Nanobody substitutions against a SpoIIAA-like protein

A loop tryptophan was the most distinctive residue of this site on a SpoIIAA-like protein from an unclassified Syntrophorhabdus. Nearby lay an arginine and helices bearing hydrophobic and charged side chains. All structures and binding outcomes here were computed, and none were measured.

Target: MGVILQQEEDNVRVLRVEGILRKSEFDAVIKPEAEQWGPQTRVRLLVLAEGFQGWERSEEWGDISFILKYGDRIDRIAIVADQKWETELLIFAAAGLRRAPVKFFPLRQIGSARAWLREKG

Starting nanobody: QVKLQQSGGGLVQPGGSLRLSCAASESISNIFSEGWYRQAPGNQRELVATILFGQWEYYADSVKGRFTISRDNAKNTVYLQMNNLEPGDTAVYYCNLADFVSDEDFEDYWGQGTQVTVSS

Modelled complex:
């Protein structure tokens, strides 16, 4: 499986992505996690995409029902990946989640990404 | 091979409006994104607005509330409606159409560029 979600500290979730990101694998990991989030749940998402190779071609990527229902629970998204994916990953993470700040970090700056996730605001 | 033909642009006073168009020579289904970038002299090209997976609209913070991206599927054309233009919007605007973005299937198409000038 190319997608794993792990919990750190009470409100940090680490999404680890390798290879081609498939809609079914993304949904299988994200939806069960988000469905446990109550109305007052606040999480911060760290996306670790070191071995990321892009997206599967699928019409199902247009399904944004998850974002409509649970997107407001995410306070921040930090993305760590190869620089060549910066624009596409920022668009993917920010589309539909307009409330949450999203910030990109190069692979060697994972420490900076974690520090930014801990900032107030 | 897809070709993107841009039109629109020109000189406008602050507060004015322009509509940019980008017509694709053929239809591409299941595209990753289609949208607009801009580049002012001395700056790097920056994303302005895009439609991801044909559904999700994204706008740079600097244009939110002023610009609207839209698509006419029958004409294979994407539009950028630019309202309340400011001198800082002066740039060459490029449309972009990206088929799926992966190492194996990546195809990326760019229009020729259209100058937008907002006079003071």
């Amino acid at each position: 499986m190319g997608v794993i979600l792990q919990q750190e500290e009470d409100n940090v979730r680490v999404l680890r992505v390798e290879g081609i990101l498939r809609k079914s694998e993304f949904d299988a990991v994200i939806k069960p996690e988000a469905e446990q989030w109550g109305p007052q749940t606040r999480v911060r998402l760290l996306v670790l995409a070191e071995g990321f190779q892009g997206w599967e071609r699928s019409e199902e990527w247009g399904d944004i029902s998850f974002i409509l229902k649970y997107g407001d629970r995410i306070d921040r998204i930090a993305i760590v990946a190869d620089q060549k994916w910066e624009t596409e990953l920022l668009i993917f993470a920010a589309a539909g989640l307009r409330r949450a700040p999203v910030k990109f970090f190069p692979l060697r700056q994972i420490g900076s990404a974690r520090a930014w996730l801990r900032e107030k605001g | 091979q897809v070709k993107l033909q841009q039109s629109g642009g020109g000189l406008v006073q602050p507060g004015g409006s322009l509509r940019l168009s980008c017509a694709a020579s053929e239809s591409i289904s299941n595209i990753f994104s289609e949208g607009w970038y801009r580049q002012a002299p001395g700056n790097q090209r920056e994303l302005v607005a895009t439609i991801l997976f044909g559904q999700w609209e994204y706008y740079a913070d600097s244009v939110k509330g002023r610009f609207t991206i839209s698509r006419d599927n029958a004409k294979n054309t994407v539009y950028l409606q630019m309202n309340n233009l400011e001198p800082g919007d002066t740039a060459v605007y490029y449309c972009n159409l990206a088929d799926f973005v992966s190492d194996e299937d990546f195809e990326d198409y760019w229009g020729q560029g259209t100058q937008v000038t907002v006079s003071s």

Numbering is sequential along each chain, with no antibody scheme. Substitutions are always in the nanobody, and each mutant was compared with the parent sequence, meaning the best design so far.

1. Gln55 to His in CDR2 came with Ala98 to Lys in CDR3. Gln55 had rested on target Gly62, while Ala98 had no consistent partner. Predicted binding paralleled the parent sequence, which was kept. His55 still met target Gly62, and Lys98 formed a salt bridge with target Glu88.

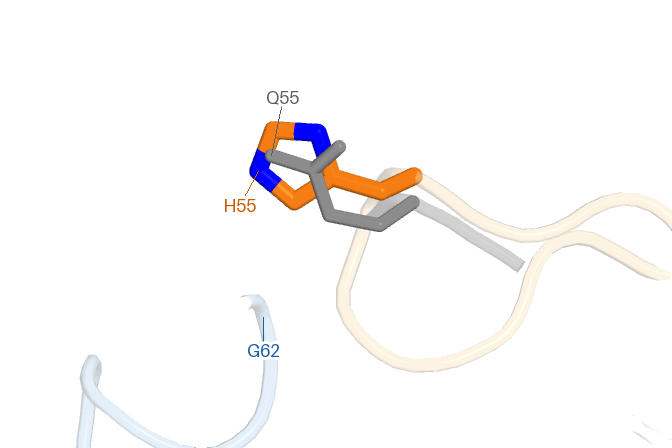
Gln55 to His beside target Gly62, with the old side chain gray, the new one orange and target residues blue. In every panel, a dashed line is a polar contact in that particular model; the text goes by what most predictions agree on, which may be fewer bonds.

2. Phe53 to Leu in CDR2 was paired with Phe100 to Tyr in CDR3. Phe53 had touched target Trp55, Trp61 and Phe92, and Phe100 target Arg57. The mutant was predicted to perform far worse. No reliable binding pose emerged, and either change could have been responsible.

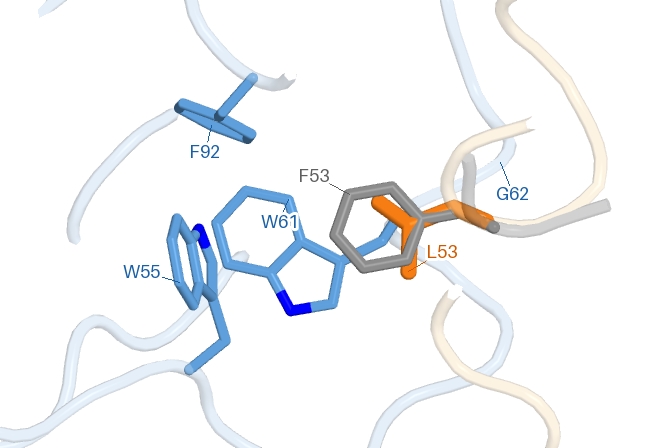
Phe53 to Leu, overlaid on the parent pose, with target Trp55, Trp61 and Phe92.

3. Ala98 to Lys was tested alone, at a position without a regular contact. It was predicted to be binding-neutral and was not kept. The bridge to target Glu88 reappeared, but nanobody Asp103 exchanged a hydrogen bond with target Gln53 for one with target Arg57. Salt bridges often barely repay the cost of shedding water.

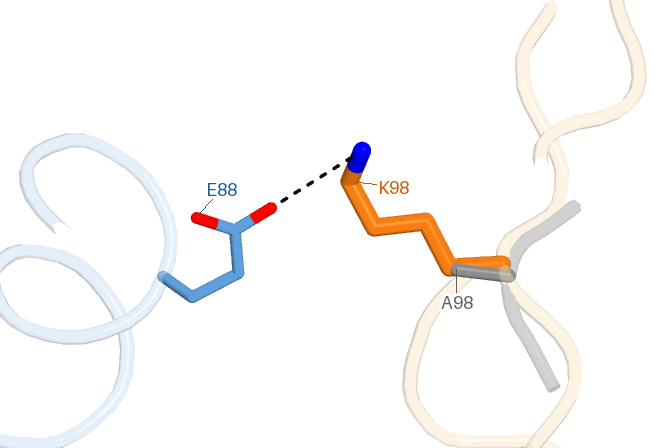
Ala98 to Lys beside target Glu88.

4. Leu52 to Arg replaced a CDR2 residue lying against target Ile91 and Phe92. Predicted binding fell far below the parent sequence. The mutant found no dependable pose, probably because this hydrophobic patch could not accommodate a long, charged side chain.

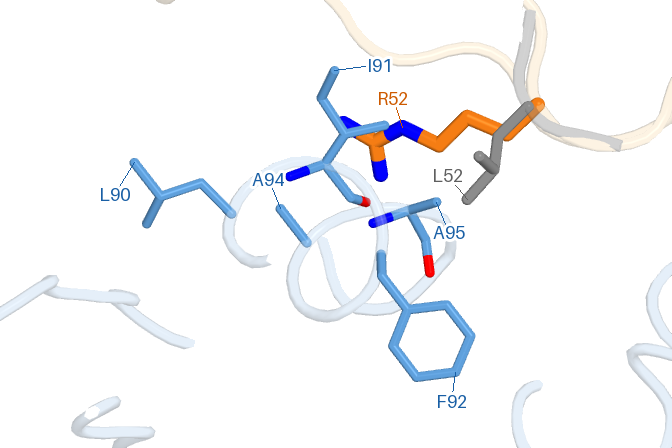
Leu52 to Arg, overlaid on the parent pose, near target Ile91 and Phe92.

5. Gln55 to Leu and Tyr59 to Trp both altered CDR2. Gln55 had touched target Gly62, and Tyr59 had no lasting contact. The computed performance was far worse. With no credible pose, the cause remained unclear.

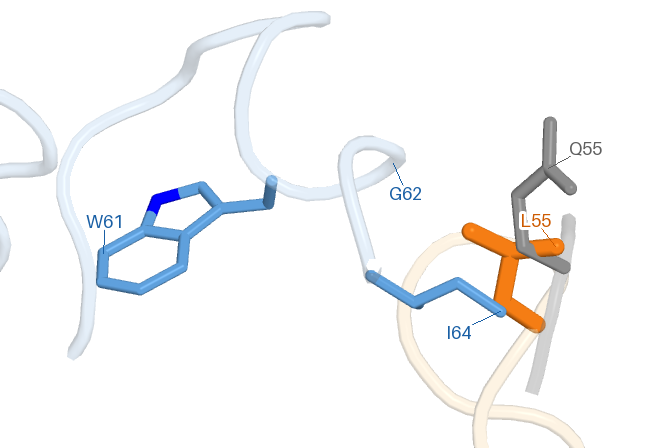
Gln55 to Leu near target Trp61, Gly62 and Ile64.

6. Phe53 to Met removed the ring that met target Trp55, Trp61 and Phe92. This was predicted to hinder binding severely, and no convincing pose remained. Since methionine is also hydrophobic, the aromatic cluster probably needed a flat, rigid partner.

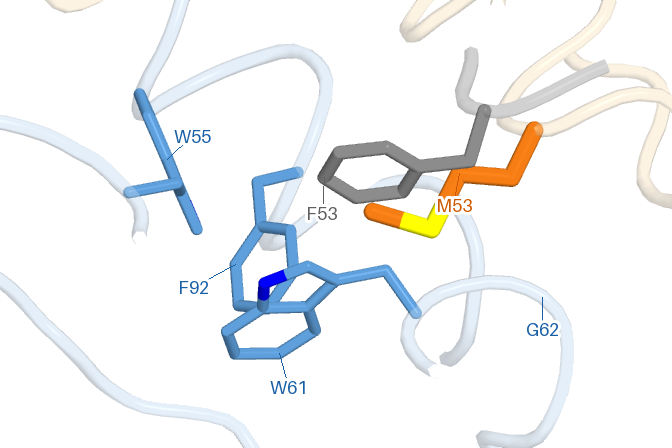
Phe53 to Met among target Trp55, Trp61 and Phe92.

7. Phe53 to Leu was combined with Asp103 to Glu in CDR3. Phe53 had met the aromatic cluster, while Asp103 had a backbone hydrogen bond to target Gln53 and a salt bridge to target Lys84. Modelled binding greatly underperformed the parent sequence. The pose was again uncertain, and losing the ring may have been enough.

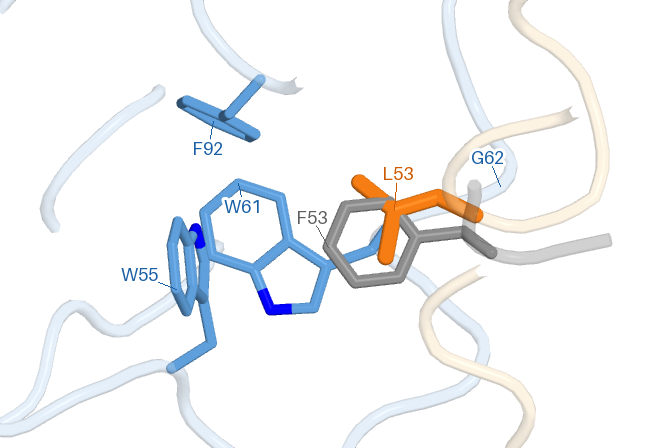
Phe53 to Leu among target Trp55, Trp61 and Phe92.

8. Asn30 to Asp in CDR1 accompanied Trp56 to Leu in CDR2. Asn30 had grazed target Arg57 and Glu59, and Trp56 had covered target Ile64, Ile67, Phe92 and Ala95. The mutant was predicted to perform better and became the parent sequence. Asp30 met target Arg57, despite the like charge of target Glu59 nearby. Leu56 kept the old contacts except target Phe92, and nanobody Gln55 gained a hydrogen bond to the target Gly62 backbone. The smaller leucine may have let CDR2 settle, though neither substitution was tested alone.

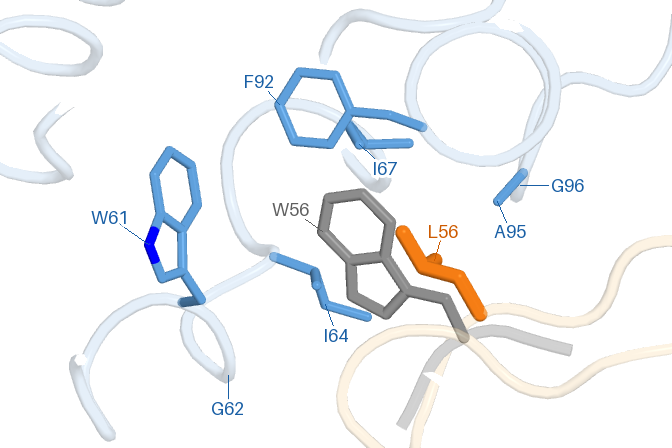
Trp56 to Leu near target Ile64, Ile67, Phe92 and Ala95.

9. Asp30 to Asn came with Phe100 to Tyr. Asp30 had touched target Arg57, and Phe100 now lay against target Trp55, Glu56, Arg57 and Trp61. The pair was predicted to hinder binding greatly. Asn30 made only glancing contacts, Tyr100 held only target Arg57, and nanobody Val101 lost its backbone hydrogen bond to target Trp55. The added hydroxyl may have displaced CDR3, but the reversion could also have contributed.

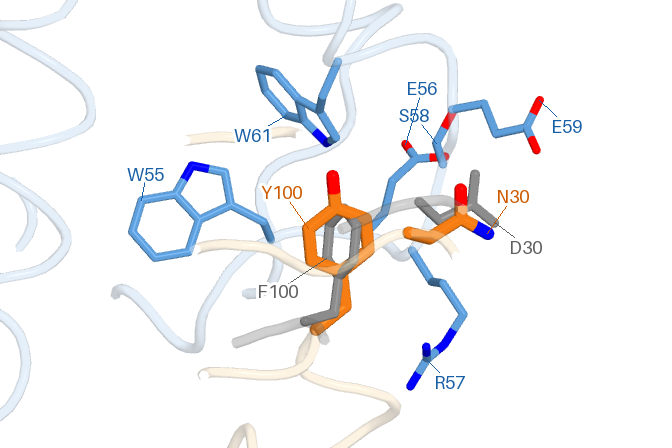
Phe100 to Tyr and Asp30 to Asn near target Trp55, Arg57, Glu59 and Trp61.

10. Phe53 to Ile was joined by Asp103 to Arg. Phe53 had contacted target Trp61 and Phe92, and Asp103 target Gln53, Lys84 and Trp85. Predicted binding dropped far below the parent sequence, leaving no trustworthy pose. Both the missing ring and a positive charge near target Lys84 were plausible causes.

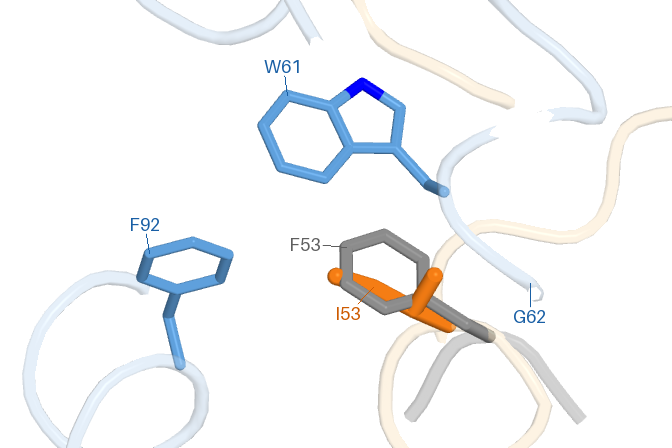
Phe53 to Ile, overlaid on the parent pose, with target Trp61 and Phe92.

11. Glu57 to Met in CDR2 was made with Ala98 to Lys. Glu57 had only brushed target Ala95 and Gly96, and Ala98 still lacked a partner. The mutant performed better in the prediction, and both substitutions were carried forward. Met57 remained peripheral, Lys98 bridged to target Glu88, and nanobody Phe106 gained target Trp55 and Trp85. Lys98 had been neutral earlier, hinting at a role for Met57, but the parent sequence had since changed.

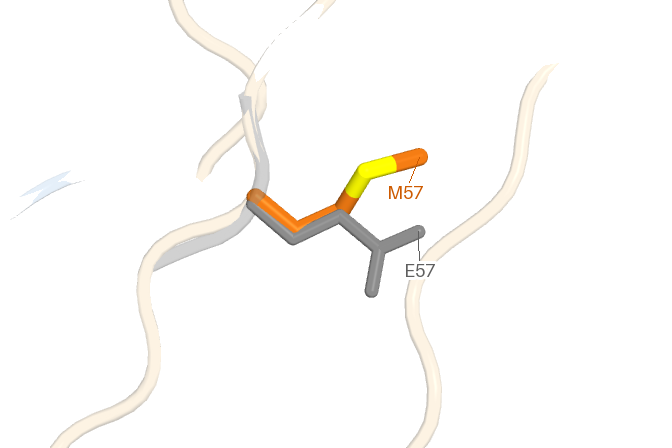
Glu57 to Met, with no target residue close enough to be drawn.

12. Thr50 to Ser trimmed a methyl group from a CDR2 residue touching target Ile91. This was predicted to help binding and was adopted. Ser50 kept that contact, and nanobody Leu56 reached target Gly96. A slightly closer fit was possible, though the contacts explained little.

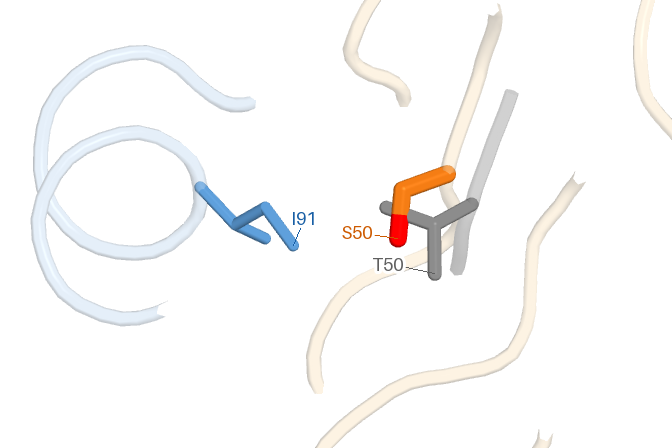
Thr50 to Ser beside target Ile91.

13. Ser33 to Phe in CDR1 came with Gln55 to Lys. Ser33 had skimmed target Ile91, while Gln55 had touched target Ile64 and hydrogen-bonded to the target Gly62 backbone. Computed binding badly underperformed the parent sequence. The nanobody shifted, Phe33 met target Thr87, and Lys55 touched target Gly62 without the hydrogen bond. Added bulk or the lost bond may have been responsible.

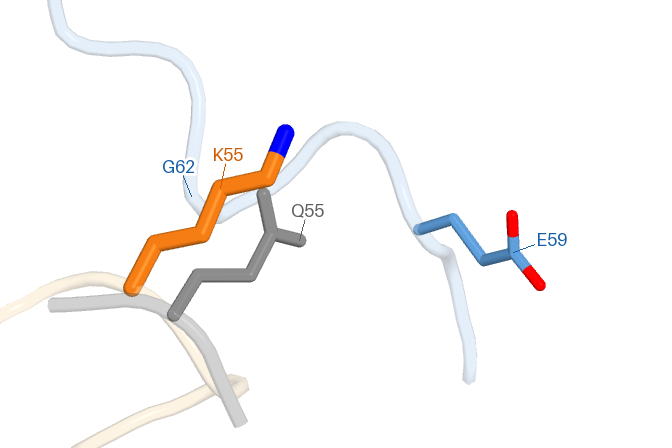
Gln55 to Lys near target Glu59 and Gly62, with the parent overlaid on the new pose.

14. Phe32 to Arg in CDR1 was paired with Ser50 to Glu. Phe32 had lain against target Trp55 and Glu88, and Ser50 against target Ile91. The mutant was predicted to perform worse. Both positions kept their partners and Arg32 added a salt bridge to target Glu88, but the pose moved and framework Tyr37 and Leu47 lost target Thr87 and Ile91. Glutamate probably suited that nonpolar surface poorly, although its effect was not isolated.

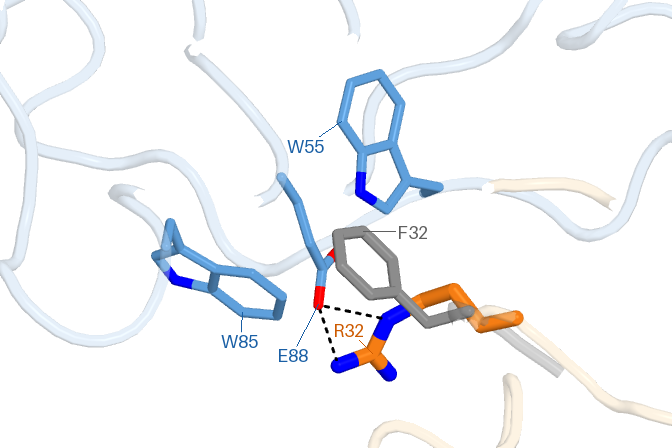
Phe32 to Arg near target Trp55, Trp85 and Glu88, with the parent overlaid on the new pose.

15. Phe32 to Asp alone removed the ring beside target Trp55 and Glu88. It was predicted to hinder binding heavily. Asp32 bridged to target Arg57 instead, in a shifted pose that lost the same framework contacts. The new ion pair apparently could not replace packing against the tryptophan.

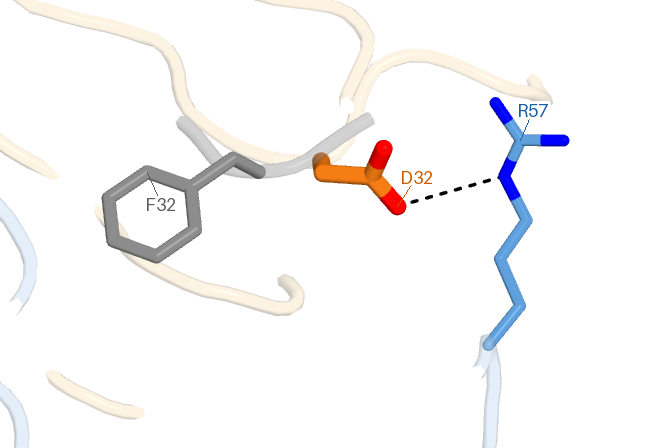
Phe32 to Asp beside target Arg57, with the parent overlaid on the new pose.

16. Phe100 to Trp and Ser102 to Gly both altered CDR3. Phe100 had spanned target Trp55, Glu56, Arg57 and Trp61, whereas Ser102 had no stable contact. Predicted binding trailed the parent sequence by a wide margin. The pose shifted, Trp100 missed target Trp61, and Gly102 made a backbone hydrogen bond to target Arg57. An oversized ring or a looser loop could explain this.

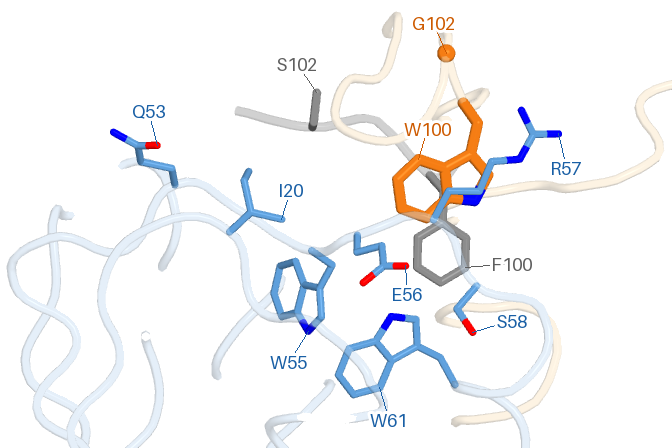
Phe100 to Trp and Ser102 to Gly near target Trp55, Glu56, Arg57 and Trp61.

17. Leu52 to Phe was combined with Phe100 to Tyr. Leu52 had touched target Ile91, Phe92 and Ala95, and Phe100 the target's Trp55 loop and Trp61. The mutant was predicted to perform far worse and had no well-defined pose. Either enlargement may have crowded the interface.

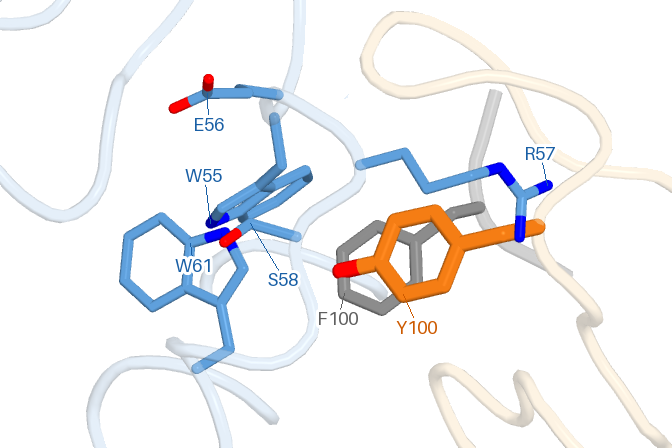
Phe100 to Tyr, overlaid on the parent pose, near target Trp55, Arg57 and Trp61.

The best design was mutant 12, carrying Asn30 to Asp, Thr50 to Ser, Trp56 to Leu, Glu57 to Met and Ala98 to Lys. It was predicted to bind far better than the start, with a confidently modelled interface.

Final nanobody: QVKLQQSGGGLVQPGGSLRLSCAASESISDIFSEGWYRQAPGNQRELVASILFGQLMYYADSVKGRFTISRDNAKNTVYLQMNNLEPGDTAVYYCNLKDFVSDEDFEDYWGQGTQVTVSS

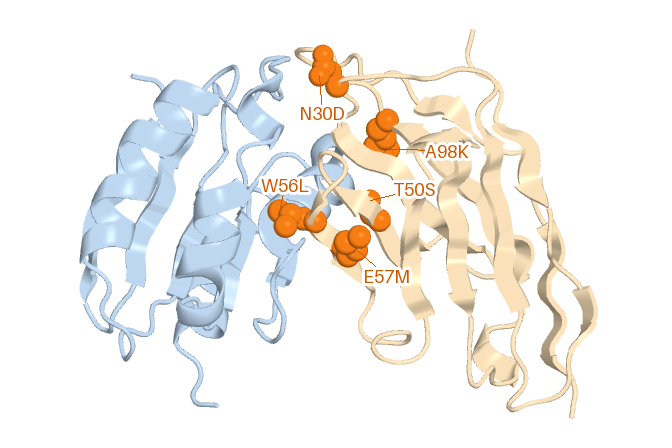
The final complex, with the target pale blue, the nanobody pale orange and substituted side chains as orange spheres.

The predictions favored phenylalanines at nanobody positions 32, 53 and 100, around target Trp55, Trp61 and Phe92. Every mutant replacing one fared worse, although position 100 was never changed alone. Along the target's helices they favored modest side chains: Ser50 and Leu52 at target Ile91, Leu56 at target Ile64 and Ile67, and Gln55 bonding to the target Gly62 backbone. Salt bridges from nanobody Lys98 to target Glu88 and nanobody Asp99 to target Arg57 accompanied this packing. The changes to avoid, by these predictions, were charges at positions 32 and 52, nonaromatic residues at 53 and, less certainly, larger rings at 100.